User: The target is a DUF2059 domain-containing protein from Acinetobacter: MKIKQFVLTLSLCCITMSSFASPATDKSVDKLMQLSNISEIFKQSTRDMQPYFDDQAEALVRQVTGAQTLNIDQQNAALQISALYSDIQQQLVTDPEYLNMFKSLFKKTFTEEEVQANIAFLSTPIGQSINQKMNTLMTEVMQETAKFSQEKMLKVENQKALKEKMETILKPILQVE

The starting minibinder is: MASFSSSPSLRRILRALGAIITATVLSLLVDDDDPDFKRFVIEELERVADITGSEALRRLAEELRR

Folding the sequences together gives this model.
């Protein structure tokens, strides 16, 4: 009896502690999603996936036909399969149930005060400019990172050091050729 | 907060959706009378499950291996 009363009292204290933070409202999350261009990002995602869909469609056609080089009929089939993949993604990312799930995750994750702070930032011309430029920056960082890594690893002194480290690590487990 | 909508994480999630779509379509085409194609599908499901972290695709691949 007392232990269960104790648990109920602790649970009630936890409930009252949470009342200091207001959950995000539907209206505020809708505004934040509008300012963030979420709908445009979802639409663009299908176009960004086109090379992947093309490659997967060709792999499927090669698998079912056994062909290494596709003839014209097989190429046309791959194009139709790739278009089907694109249509499915477009339908999913424009589905109202998907958009509502995305909104629900915002409400679960952020308080109203946090959403309002983000709205205030994104409602300024500078906030919009920074938001858009961040996407470009991350693309360029990924490209320059790959370039930097290759140039560093291909330097002769780095290749030699890497080879020596690999040989040291592998030597104890390569007892037979 | 300002980087949320331009985050590479959202773009990665949407790429994972595309991979899941292709793997799911392949799983609908499985025919027990074509073991080479079934193996191809199982391997693609496992690859996509590894990349995306999808436990649902991993379980589907395990079921098809039985």

Model: All structures here are modelled rather than measured, so every effect on binding is a prediction.

User: Is the first trial, L to Q at position 14 with G to L at position 18, predicted to improve on the starting design?

Model: No, it is a large step backward. In the binder's first helix, L14 lies against the target's F42 and S45, and the backbones of L14 and G18 both hydrogen-bond to target Q89. The edited binder has no reliably modelled placement. A polar glutamine may suit that greasy patch poorly, or leucine may not fit where glycine sits, but the two effects cannot be separated.

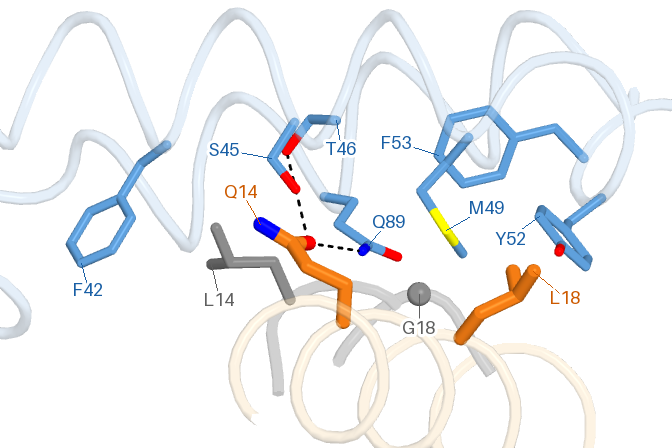
L to Q at position 14 and G to L at position 18 near target F42, S45 and Q89, with old side chains gray, new ones orange and target residues blue. The close-ups each come from a single predicted structure, whose polar contacts are dashed; the text goes by what most predictions agree on, which may be fewer bonds.

User: Does S to G at position 5 tend to improve or spoil predicted binding?

Model: It seems to do neither. S5, in the binder's opening loop, rests on target S36 and hydrogen-bonds to its backbone. Glycine only grazes target S36, I38 and I41, so that bond appears dispensable.

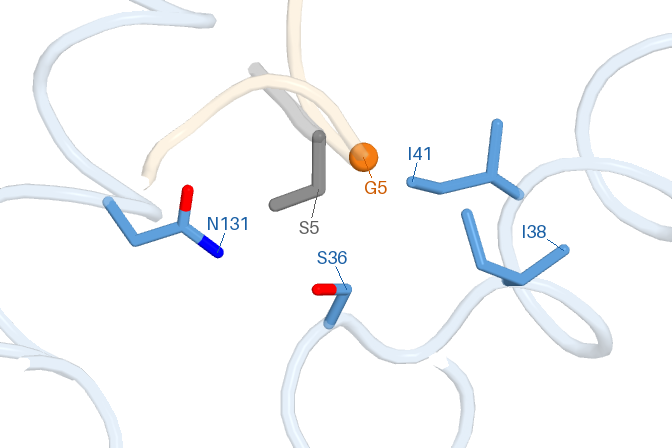
S to G at position 5, with target S36, I38 and I41.

User: What's the likely effect of A to L at position 2 with F to R at position 37?

Model: Likely no real change. In the loop, A2 hardly reaches target N118 and N131, whereas leucine settles against target M134. In the second helix, F37 covers target L60, Q63 and V64, while arginine just brushes the last two. Binder L26 also loses target L60. A hydrophobic gain may offset a loss, or neither may matter much.

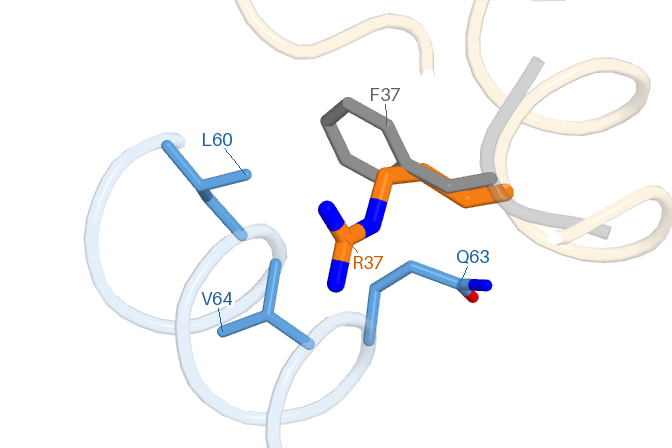
F to R at position 37, with target L60, Q63 and V64.

User: How would F to Y at position 40 with L to R at position 60 change engagement with the target?

Model: The pair is predicted to strengthen it, and becomes the best design so far. Binder position 40, in the second helix, leans on target Q63 with either ring, and tyrosine's hydroxyl may suit that polar neighbor. Binder position 60, in the third helix, makes no lasting target contact before or after. The contacts don't explain the gain, and neither edit can take sole credit.

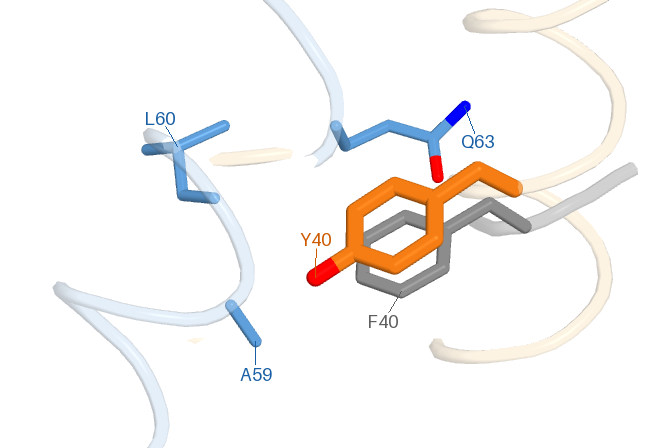
F to Y at position 40, with target A59, L60 and Q63.

User: With those edits kept, is L to D at position 29 predicted to be an improvement?

Model: No, it is a major setback. L29, in the binder's first helix, sits against target L60, and aspartate gives up that contact. A short, charged side chain is probably a poor partner for this hydrophobic spot.

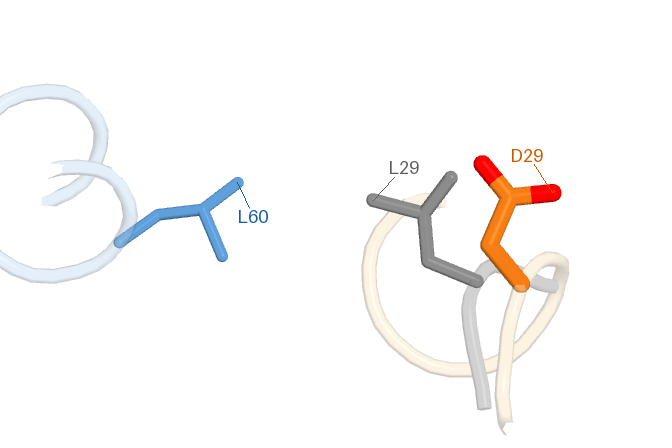
L to D at position 29, with target L60.

User: Does T to I at position 22 help or harm modelled binding?

Model: It tends to harm it. T22, in the binder's first helix, nestles among target Y52, F53, Q56 and Y85. Isoleucine keeps those neighbors, and binder S3 picks up target L122, so lost contacts are not the explanation. The extra bulk may crowd the site.

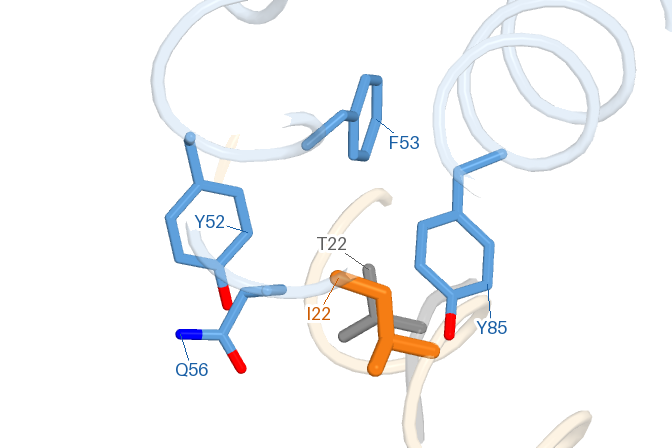
T to I at position 22, with target Y52, F53, Q56 and Y85.

User: What should I expect from L to D at position 17 with F to D at position 37?

Model: Likely a large loss in binding. Binder L17, in the first helix, touches target Q89 and L92; aspartate keeps L92 and hydrogen-bonds to target Y98. At position 37, a hydrogen bond to target Q63 replaces the ring's packing across L60, Q63 and V64. Binder I21 also loses target L92, and binder R47 its bond to target Y52. The new bonds apparently cannot pay for placing charges beside hydrophobic surfaces.

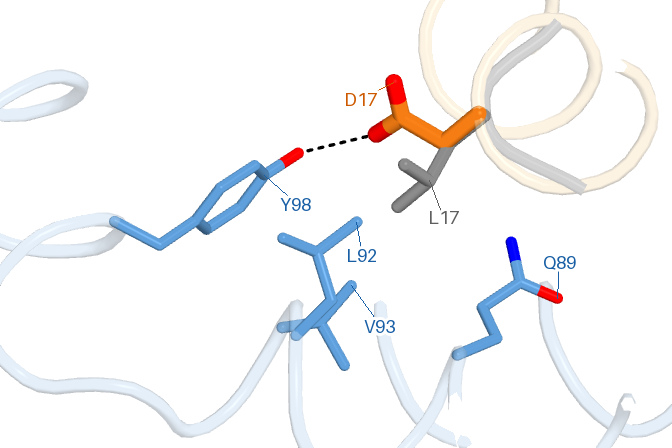
L to D at position 17, with target Q89, L92 and Y98.

User: How would S to V at position 5 with T to W at position 22 affect engagement?

Model: They weaken it in the prediction. Binder position 5 leaves target S36 and I41 for the aromatic F102 and F106. Tryptophan at 22 keeps target Y52, Q56 and Y85, loses F53 and reaches A57 and L60, while binder L17 slips off target Q89. Crowding at 22 would agree with the isoleucine result, though the loop edit may contribute.

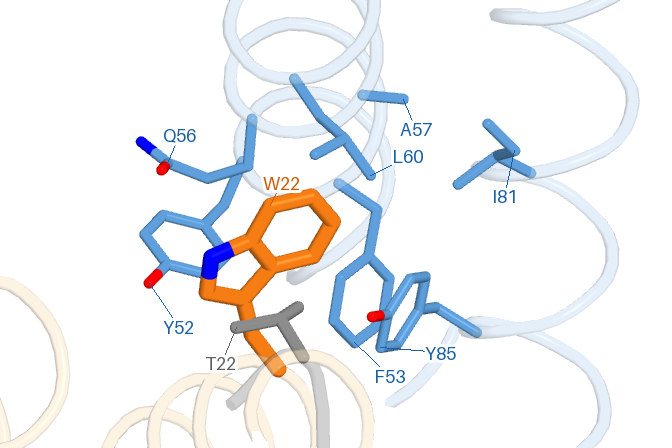
T to W at position 22, with target Y52, F53, Q56, A57, L60 and Y85.

User: Is L to I at position 10 predicted to beat the best design so far?

Model: No, they are roughly equal. This residue in the binder's first helix trades target I41 for F102. One hydrophobic contact replaces another, which suggests either shape is acceptable.

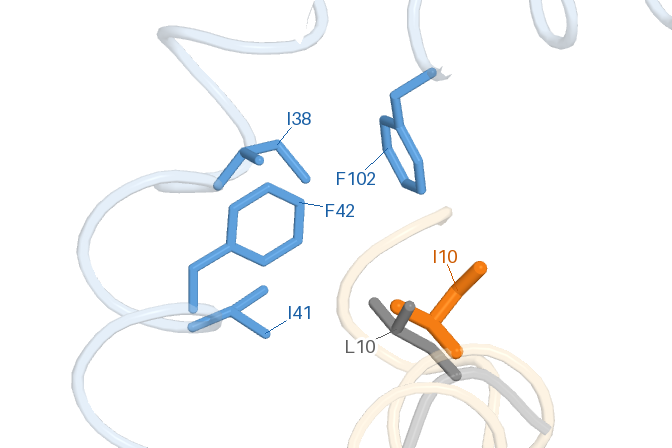
L to I at position 10, with target I41 and F102.

User: Do S to P at position 6 and Y to E at position 40 improve or spoil predicted binding?

Model: They spoil it badly. Binder position 6 moves from target M134 to F106, and nearby S3, F4 and S5 lose their hold on target N131, F106 and S36, respectively. Glutamate at 40 scarcely meets target Q63, where tyrosine rests against it. Binder L10 and T22 gain contacts, evidently too little to compensate. Proline's rigidity may reshape the loop, but losing the ring could matter too.

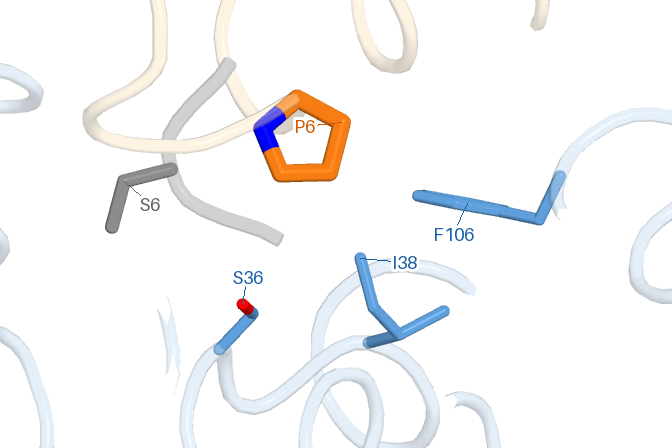
S to P at position 6, with target S36, I38 and F106, and the old binder laid onto the new pose.

User: What's the likely effect of M to I at position 1 with S to Q at position 3?

Model: Likely little difference. At the binder's tip, M1 has no persistent partner, while isoleucine finds target F121. S3 touches and hydrogen-bonds to target N131, whereas glutamine only skims F121, N131 and M134. Binder S5 also gains target I38. This end of the loop seems able to swap contacts at little cost.

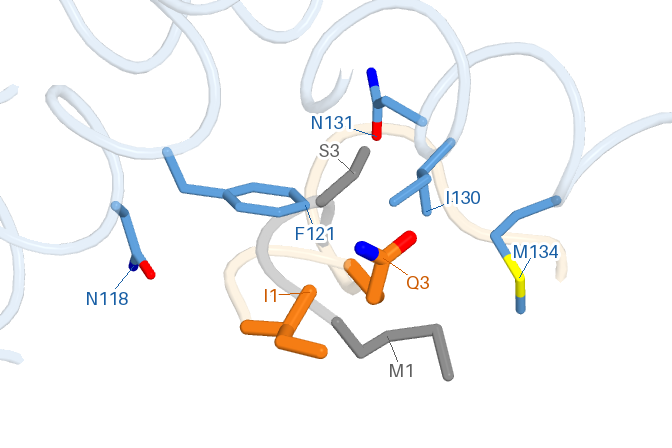
M to I at position 1 and S to Q at position 3, with target F121, N131 and M134.

User: How would L to F at position 26 change engagement?

Model: It is predicted to weaken it sharply. Both side chains, on the binder's first helix, touch target L60, so the contacts alone don't account for this. A broad, rigid ring may fit poorly where a slimmer chain is comfortable.

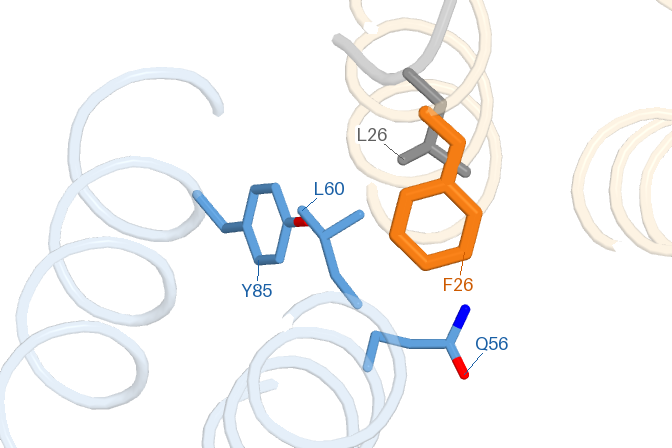
L to F at position 26, with target Q56, L60 and Y85.

User: Is A to M at position 19 predicted to be an improvement?

Model: Yes, and it becomes the best design so far. Alanine and methionine both meet target Y52 from the binder's first helix. No new partner appears, but the longer, flexible, sulfur-containing side chain plausibly covers the aromatic ring more fully.

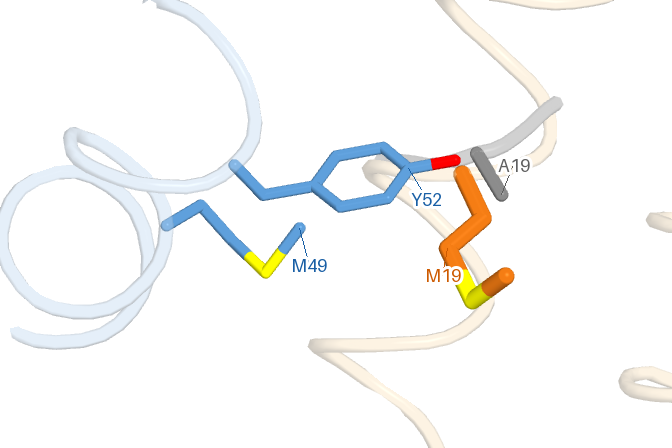
A to M at position 19, with target M49 and Y52.

User: With M19 carried forward, do F to I at position 4 and T to V at position 22 help or hurt modelled binding?

Model: They seem to do neither. Binder position 4 stays hydrophobic and stays on target F106. Valine at 22 retains target Y52, F53, Q56 and Y85. It is about threonine's size, unlike isoleucine and tryptophan, so size may matter more here than the hydroxyl, although valine comes with a second edit.

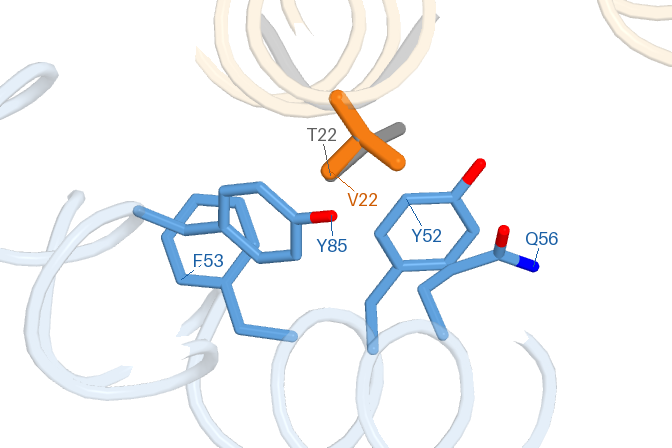
T to V at position 22, with target Y52, F53, Q56 and Y85.

User: What is likely to follow from L to Q at position 17 with I to E at position 21?

Model: Likely a loss in binding. Binder position 17 shifts from target Q89 to L92. One helical turn along, I21 fits among target Y85, I88, Q89 and L92. Glutamate keeps I88 and Q89 and hydrogen-bonds to the Q89 backbone, but drops Y85 and L92. As with aspartate at 17, a new polar bond seems poor compensation for hydrophobic packing.

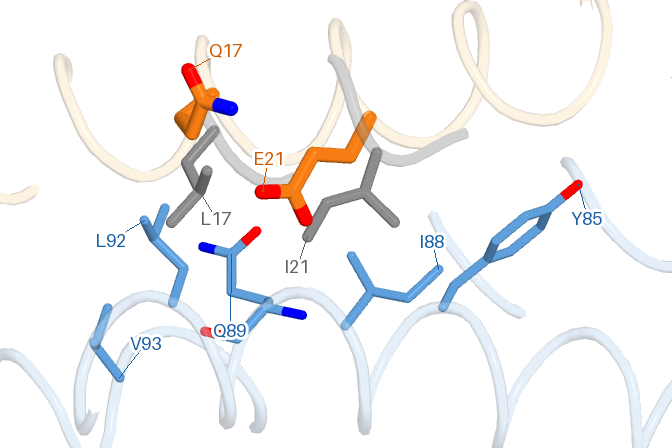
L to Q at position 17 and I to E at position 21, with target Y85, I88, Q89 and L92.

User: How would L to E at position 26 with F to W at position 37 alter engagement?

Model: Predicted engagement stays about the same. Glutamate at 26 still touches target L60, and tryptophan covers target L60, Q63 and V64 as phenylalanine does. Binder E44 gains a hydrogen bond to target Q56. Position 26 may tolerate a flexible charged chain better than a ring, though tryptophan or the new bond could mask a cost.

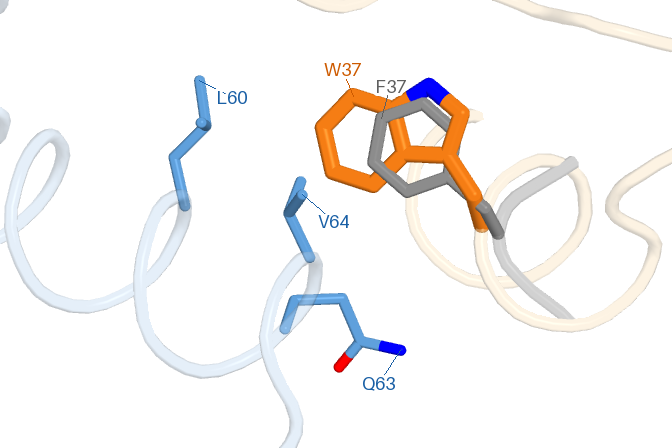
F to W at position 37, with target L60, Q63 and V64.

User: Which design comes out best overall?

Model: The one combining F to Y at position 40, L to R at position 60 and A to M at position 19. It is predicted to bind far better than the start, with a confidently modelled interface.

Its sequence is: MASFSSSPSLRRILRALGMIITATVLSLLVDDDDPDFKRYVIEELERVADITGSEALRRRAEELRR

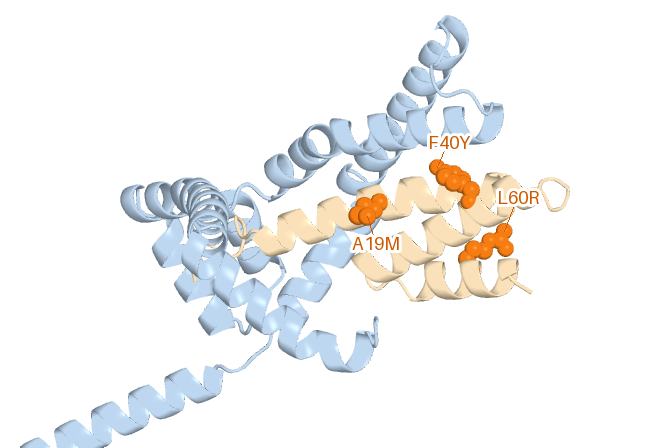
The whole final complex, with the target pale blue, the binder pale orange and side chains that differ from the start as orange spheres.

User: What does this target want from a binder?

Model: The predictions favor a largely hydrophobic face on the binder's first helix: L14 against target F42, L17 and I21 around target Q89 and L92, methionine at 19 on target Y52, and L29 on target L60. They favor small side chains at 22, threonine or perhaps valine, and leucine over phenylalanine at 26. Keeping G18 beside target Q89 is the cautious choice.

On the binder's second helix, they favor tyrosine at 40 against target Q63, supported only together with R60 in the third helix. Binder position 37 seems more forgiving, as do position 10 and the first five loop residues.

The predictions argue against bulk at 22, a ring at 26 and aspartate at 29. On the evidence of paired edits, they also discourage polar replacements at 14, 17 and 21, aspartate at 37, glutamate at 40 and proline at 6. Overall, they favor snug hydrophobic packing over hydrogen bonds gained at its expense.